Mutating a minibinder against a diatom oxidoreductase domain

The target was an oxidoreductase FAD/NAD(P)-binding domain-containing protein from Bacillariophyta: MHVTQADVDVLVPTLLVFGARIEGDLLCRNILDEWVAKYPDRFKAHYILSDAAPEGWEESGHSTGFVGKKLFEEVLYPAGDHVYNLMCGPPVMLERGCTPNLKALDHKESNIFSF

The starting design was a minibinder of 77 residues: MSRRRRLEDVRLTFILDVSGPPANPELTDEEVRERMREIVGGEEPSPMDELLLIIAREWLRGNPPFRLDENLRIVPA

A model of the two together, with the target as the first chain:
């Protein structure tokens, strides 16, 4: 599988925050890790596991627990007029874990999208 | 650099969580694409944005078999 350098040069910097219960639920992991390794100035991925994580998980730069304010403070871009947050997940996570914490970190409500 | 209006100032974060059932199980591919188009100012999503949308959609649909080809398109496993 190949993403060309020309494809990367037109991408805006993108962060993926990807939560799951266990490591095996992180879909397309090999492709995502390949993109992080090949295109670090355009793509980063941060994984967070709620139920179980392998040894060395946090030493590899990832997290355990749930999506919430602590994680956002550590990994999100600072708020700004053109900083967008796109969300997909369980309703309680979106309504309680994400939107209130994004607003508390000064992200504009008009730049927050749920799918 | 906080007030630039050009695409060089755009930053995207996808927050995808698959630990439980999704909020919008009926969301169609076109609805997701339209929201992305609004964000990027009318341009088609990049291949990277498209993959992230595909991951979110497959989660909503219950993890059907698929793989990505060399052009990052979904093909049958």
């Amino acid at each position: 599988m190949h993403v060309t350098q020309a494809d990367v040069d037109v991408l805006v910097p993108t962060l993926l925050v990807f939560g799951a219960r266990i490591e095996g639920d992180l879909l397309c992991r090999n492709i995502l890790d390949e993109w992080v390794a090949k295109y670090p100035d355009r793509f980063k991925a941060h994984y967070i596991l709620s139920d179980a994580a392998p040894e060395g998980w946090e030493e590899s730069g990832h997290s355990t627990g749930f999506v919430g304010k602590k994680l956002f403070e550590e990994v999100l871009y600072p708020a700004g007029d053109h900083v967008y947050n796109l969300m997909c997940g369980p309703p309680v996570m979106l309504e309680r874990g994400c939107t209130p914490n994004l607003k508390a970190l000064d992200h504009k409500e008009s730049n927050i999208f749920s799918f | 650099m906080s007030r630039r209006r050009r695409l060089e100032d755009v930053r995207l974060t996808f927050i995808l969580d698959v630990s439980g059932p999704p909020a919008n199980p009926e969301l169609t591919d076109e609805e997701v694409r339209e929201r992305m188009r609004e964000i990027v100012g009318g341009e088609e999503p990049s291949p990277m944005d498209e993959l992230l949308l595909i991951i979110a959609r497959e989660w909503l649909r219950g993890n059907p078999p698929f793989r990505l080809d060399e052009n990052l398109r979904i093909v049958p496993a």

The site centered on two target strands, one running through Leu15 and Val17, the other through Tyr84, Leu86 and Cys88. The binder's first strand, Arg11 to Asp17, lay between them and made backbone hydrogen bonds to both. Its third helix rested on a largely hydrophobic target surface that included Leu16, Leu27, Cys28 and Trp35, while its second helix reached the target's Leu86, Phe113 and Phe115.

All structures and outcomes here came from a structure prediction model, and none was measured experimentally. Each mutant was made from, and compared with, the baseline, meaning the best design up to that point.

The first mutant, Leu7→Phe in the binder's first helix, left predicted binding essentially unchanged. The leucine had only grazed the target's Val12, and the phenylalanine found no stable partner, so there seemed to be little at stake in this peripheral position. The starting design remained the baseline.

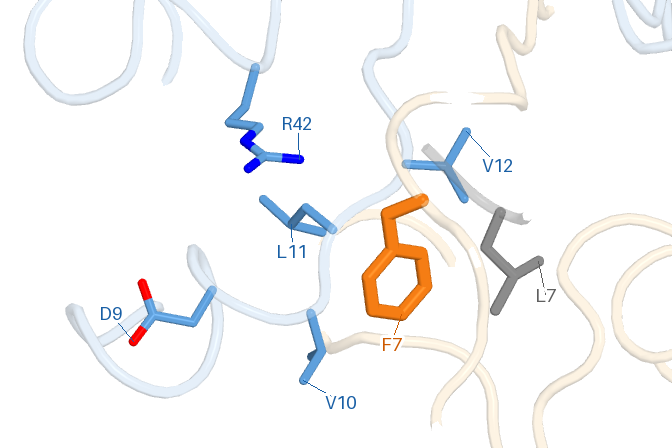
Leu7→Phe near the target's Leu11, Val12 and Arg42, with the old side chain in gray, the new one in orange and target residues in blue. The close-ups each come from a single predicted structure, whose polar contacts are dashed; the description keeps to bonds found in a majority of the models.

Pro64→Ala, in the loop after the third helix, was predicted to improve binding. The proline had made no lasting contact, whereas the alanine lay against the target's Leu27. Nearby, the binder's Met48 and Leu51 picked up the target's Tyr39 and Ile31, respectively. Removing the proline's backbone constraint may have let the loop and helix settle more closely. This mutant became the baseline.

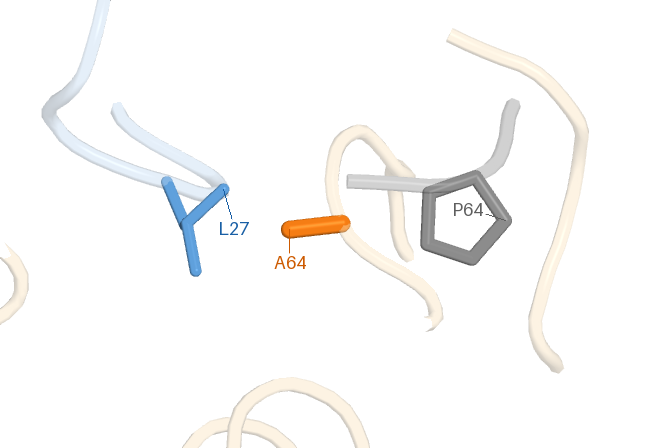
Pro64→Ala beside the target's Leu27, with the old binder superimposed on the new pose.

With Leu60→Phe, in the third helix, predicted binding was weaker. Both side chains touched the target's Cys88 and Phe115, so the ring brought no new partner, and the binder's Leu51 lost the target's Leu32. The extra bulk may have disturbed the seating of the helix. The leucine was kept.

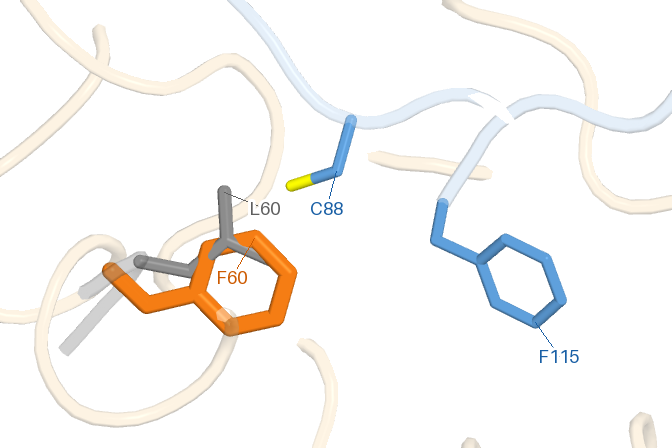
Leu60→Phe with the target's Cys88 and Phe115.

Leu72→Ile, in the third strand, came out behind in the prediction and was dropped. A faint contact with the target's Ile31 disappeared, which hardly explained the result alone. The binder's Leu51 and Ile55 also both came away from the target's Leu32, suggesting that the different branching acted indirectly on the third helix.

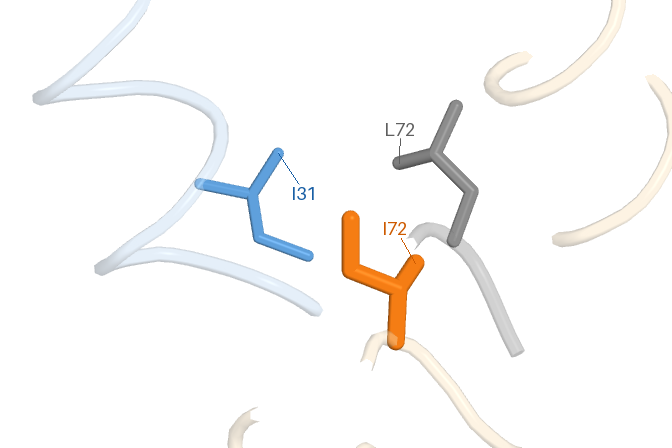
Leu72→Ile near the target's Ile31, with the old binder overlaid on the new pose.

Ala56→Glu was computed to be unfavorable. From the third helix, the alanine had nestled against the target's Cys88 and Phe115. The glutamate held neither, the binder shifted on the target, and its Ile39 lost the target's Leu86 and Phe113. A long, charged side chain probably could not fit where a methyl group had met a nonpolar surface, and the alanine stayed.

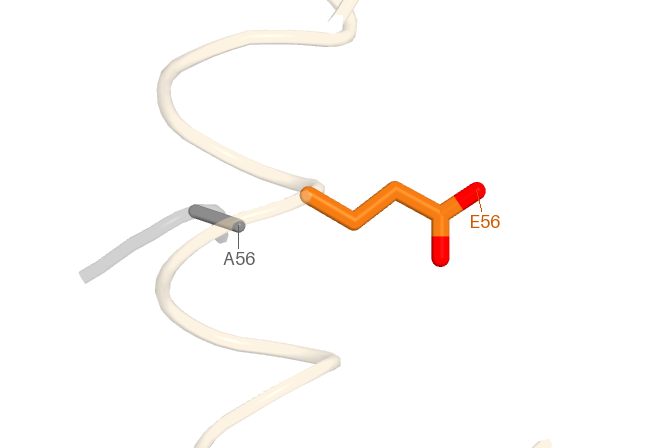
Ala56→Glu, with the old binder laid over the new pose and no target residue near enough to be drawn.

Leu68→Asp, in the second strand, was predicted to be tolerated, with no real gain or loss. The leucine had touched the target's Cys28, and the aspartate made no consistent contact. That hydrophobic contact apparently mattered little, perhaps because a carboxylate at the rim could remain in water. The baseline did not change.

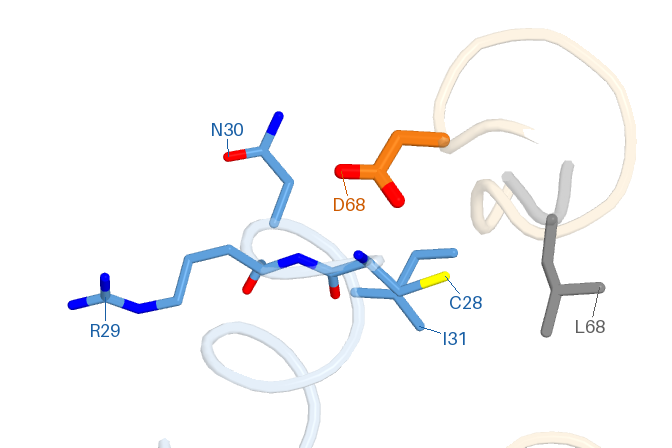
Leu68→Asp next to the target's Cys28, Arg29, Asn30 and Ile31, with the old binder superimposed on the new pose.

Arg11→Gly, at the start of the first strand, was predicted to impair binding. The backbone hydrogen bonds to the target's His82 and Tyr84 survived, but the arginine's packing against Pro13, Tyr77 and Val83 was gone. Its long side chain had probably served as a cover for those residues, and glycine also tends to loosen a strand. The mutation was not carried forward.

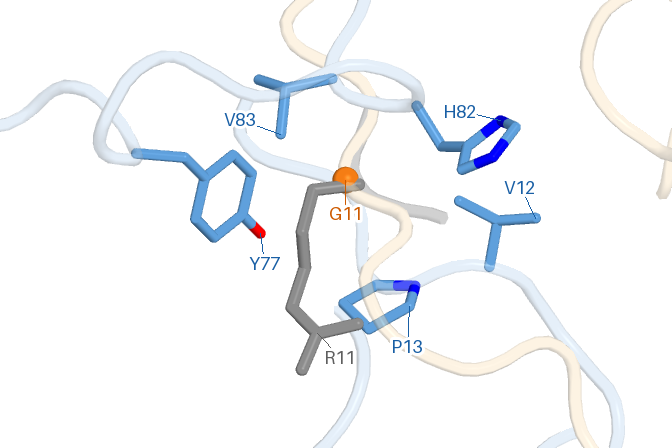
Arg11→Gly among the target's Pro13, Tyr77, His82 and Val83.

Further along that strand, Leu16→Val also came out behind in the prediction. The valine kept the backbone bonds to the target's Val17 and Gly19 and the contact with Phe18, but exchanged Cys88 for the target's own Leu16. The binder's Trp59 lost Cys88 as well. Although valine suits a strand, it was probably too short to fill this space, so the leucine remained.

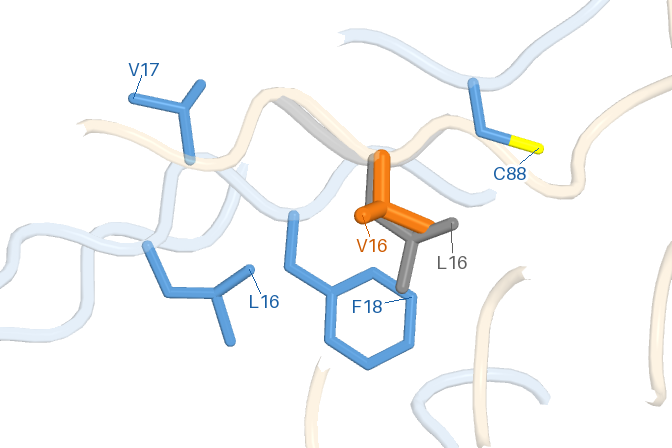
Leu16→Val in the binder, with the target's Leu16, Val17, Phe18 and Cys88.

Predicted binding was weaker for Phe14→Leu, on the same face of the strand, and it too was set aside. The leucine preserved the backbone bonds to the target's Leu15 and Val17 and still touched its Leu16 and Leu86. The notable loss was at the binder's Trp59, which left the target's Cys88, Gly89 and Pro90. The aromatic ring may have helped support the third helix.

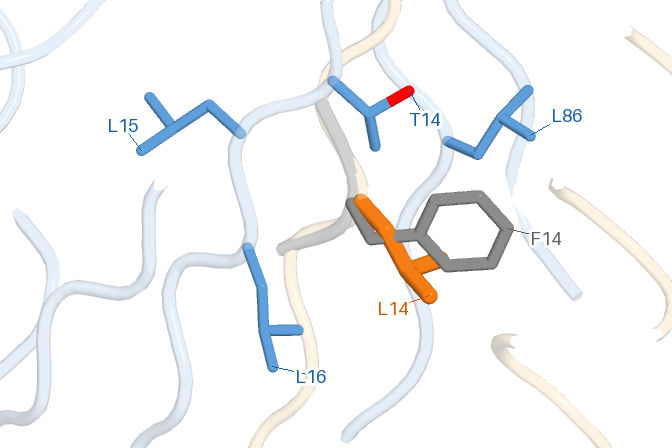
Phe14→Leu with the target's Thr14, Leu15, Leu16 and Leu86.

Val18→His, in the loop just past the first strand, was computed to be unfavorable. The valine had packed against the target's Phe18 and Ala20. The histidine retained Phe18 and the backbone bond to Gly19, but reached Leu27 in place of Ala20. Its larger, more polar ring may have fitted this corner poorly, and the baseline kept valine.

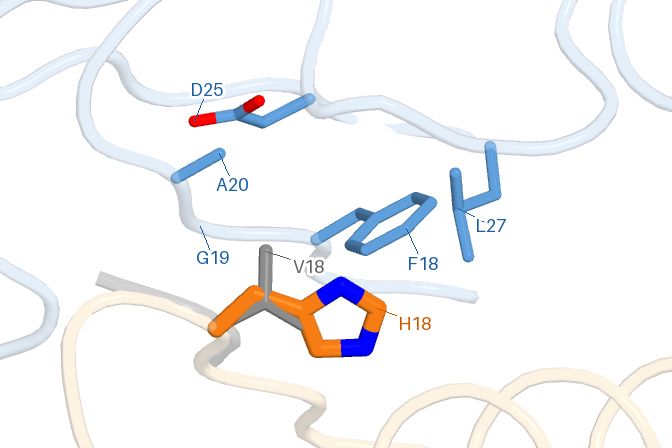
Val18→His amid the target's Phe18, Gly19, Ala20, Asp25 and Leu27.

Met48→Ile, near the start of the third helix, was predicted to improve binding greatly. Both residues lay against the target's Trp35, Tyr39 and Phe43, but the isoleucine touched Thr14 where the methionine had touched Leu11. The binder's Leu72 also gained the target's Trp35. A compact, branched side chain plausibly fitted this aromatic pocket more snugly, with less flexibility to surrender. This mutant became the new baseline.

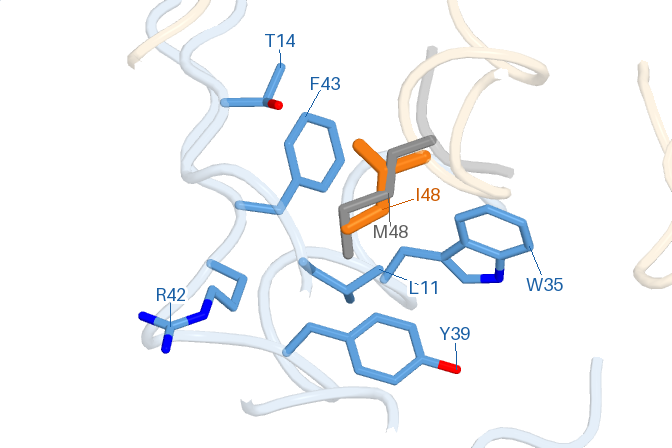
Met48→Ile with the target's Leu11, Thr14, Trp35, Tyr39 and Phe43.

Val18→Ile came out behind that baseline in the prediction and was discarded. The isoleucine kept all of the valine's contacts and added the target's Leu27, but the binder's Trp59 lost Leu27, and its Ile48 and Leu52 lost the target's Tyr39 and Phe43, respectively. As with histidine, a larger residue here may have crowded the third helix.

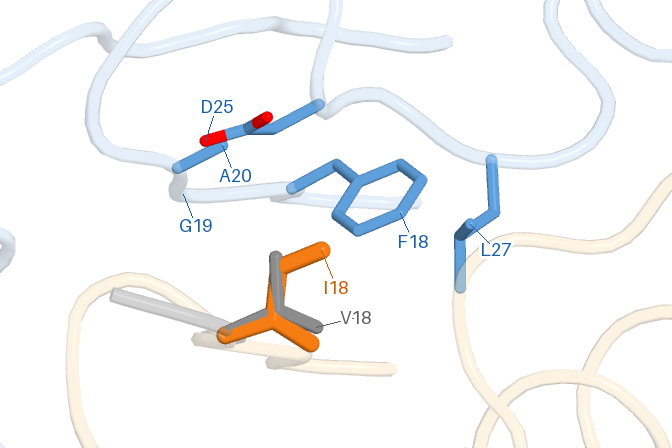
Val18→Ile with the target's Phe18, Ala20 and Leu27.

Asp17→Glu, at the end of the first strand, was predicted to be severely damaging. Either acid touched the target's Gly19, Pro90 and Met93 and made a backbone bond to Cys88. Elsewhere, the binder's Ile48 lost the target's Tyr39 and its Leu68 lost Ile31, but the contacts did not account for so large an effect. The extra methylene may have misplaced the carboxylate in a confined spot. The aspartate was retained.

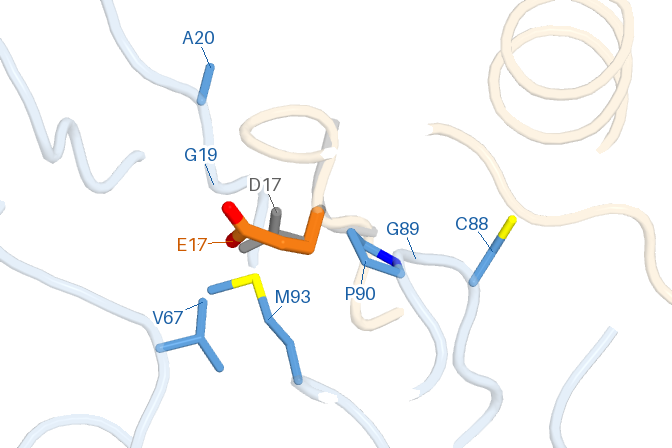
Asp17→Glu near the target's Gly19, Cys88, Pro90 and Met93.

Predicted binding was stronger with Val40→Leu, in the second helix. The valine had had no persistent contact with the target, while the longer leucine reached its Val12. This modest extension of the hydrophobic interface seemed to outweigh the loss of a contact between the binder's Leu68 and the target's Ile31. The mutation joined the baseline.

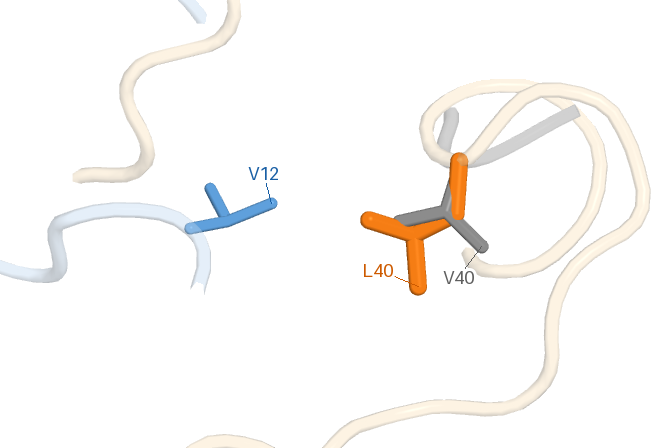
Val40→Leu beside the target's Val12.

Leu16→Lys came out far behind in the prediction and was rejected. The lysine maintained the strand's backbone bonds and touched the target's Phe18 and Cys88, but gave up the target's Leu16, on which the leucine had packed in this baseline. Placing a charge in such nonpolar surroundings was probably costly. Together with the valine result, this suggested that both the size and the hydrophobicity of leucine mattered.

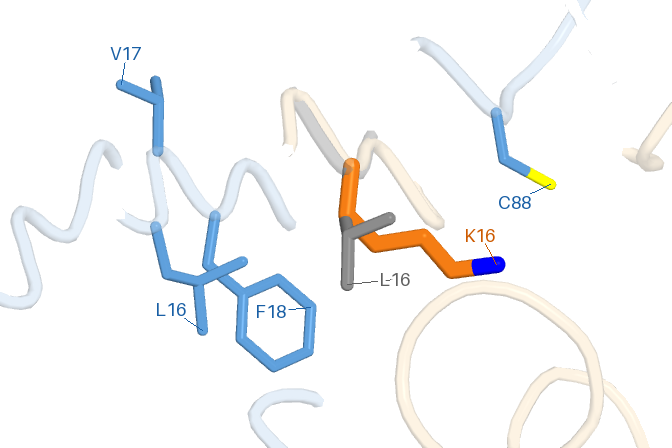
Leu16→Lys in the binder, with the target's Leu16, Phe18 and Cys88.

Val18→Thr was computed to be about neutral, leaving the baseline as it was. The threonine kept the target's Phe18 and the backbone bond to Gly19, and traded packing on Ala20 for a hydrogen bond to the backbone of Asp25. Threonine is nearly the shape of valine, so size appeared to count for more than polarity here, provided the hydroxyl had a partner.

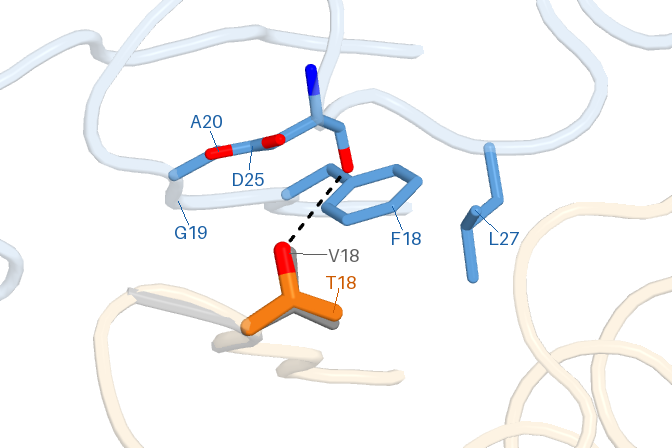
Val18→Thr with the target's Phe18, Gly19, Ala20 and Asp25.

Val10→Asp, just before the binder's first strand, was predicted to impair binding. The valine had lain against the target's Val12 and Tyr84, and the aspartate kept only Val12. A hydrogen bond from the binder's Asp49 to the target's Thr14 also disappeared. A carboxylate was presumably a poor substitute against the tyrosine ring, and the valine stayed.

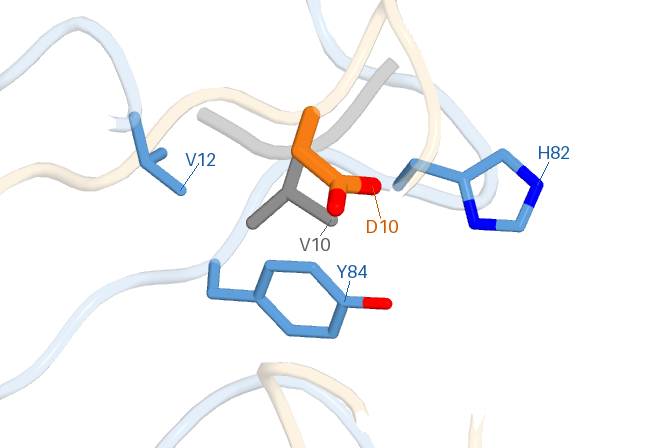
Val10→Asp near the target's Val12, His82 and Tyr84.

With Phe66→Asp, in the loop after the third helix, predicted binding was much weaker. The phenylalanine had covered the target's Leu27 and Cys28, and the aspartate held neither. The binder's Ile48, Leu51 and Trp59 also lost the target's Thr14, Leu32 and Pro90, respectively. Unlike nearby Leu68, this ring seemed to anchor the loop and the adjoining helix. The mutation was not kept.

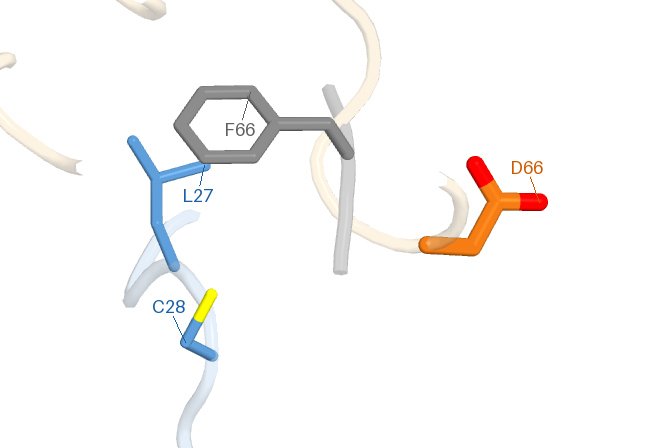
Phe66→Asp beside the target's Leu27 and Cys28.

The best design overall combined Val40→Leu, Met48→Ile and Pro64→Ala. Its predicted binding was far stronger than that of the starting design, and its interface was modelled with confidence. Its sequence was: MSRRRRLEDVRLTFILDVSGPPANPELTDEEVRERMREILGGEEPSPIDELLLIIAREWLRGNAPFRLDENLRIVPA

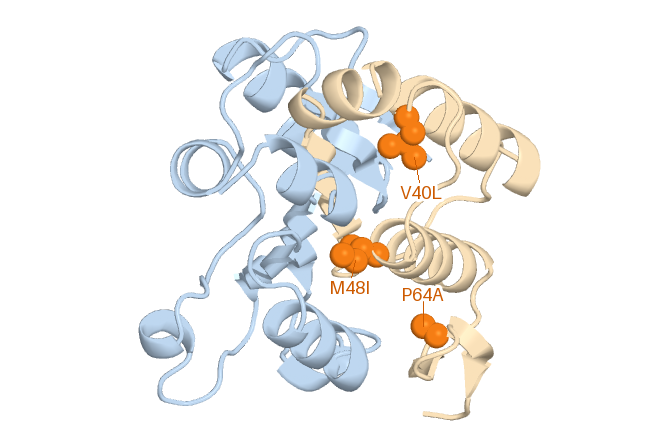
The final complex, with the target in pale blue, the binder in pale orange and the side chains that differ from the start as orange spheres.

For this target, the predictions favored a binder strand hydrogen-bonded between two target strands, with closely fitted side chains along it. Those were Val10 against the target's Tyr84, a long Arg11 over Pro13 and Tyr77, an aromatic Phe14, a hydrophobic Leu16, the short acid Asp17, and a residue the size of valine or threonine at position 18.

Around that strand, they favored nonpolar packing: a branched Ile48 among the target's Trp35, Tyr39 and Phe43, Leu40 reaching its Val12, a small Ala56 and an aliphatic Leu60 by its Cys88 and Phe115, and Ala64 and Phe66 over its Leu27. Binder positions 7 and 68 each tolerated the substitution tried, whereas position 72 preferred leucine to isoleucine. The changes to avoid, according to the predictions, were charges at binder positions 10, 16, 56 and 66, added bulk at 17, 18 and 60, and smaller side chains at 11, 14 and 16.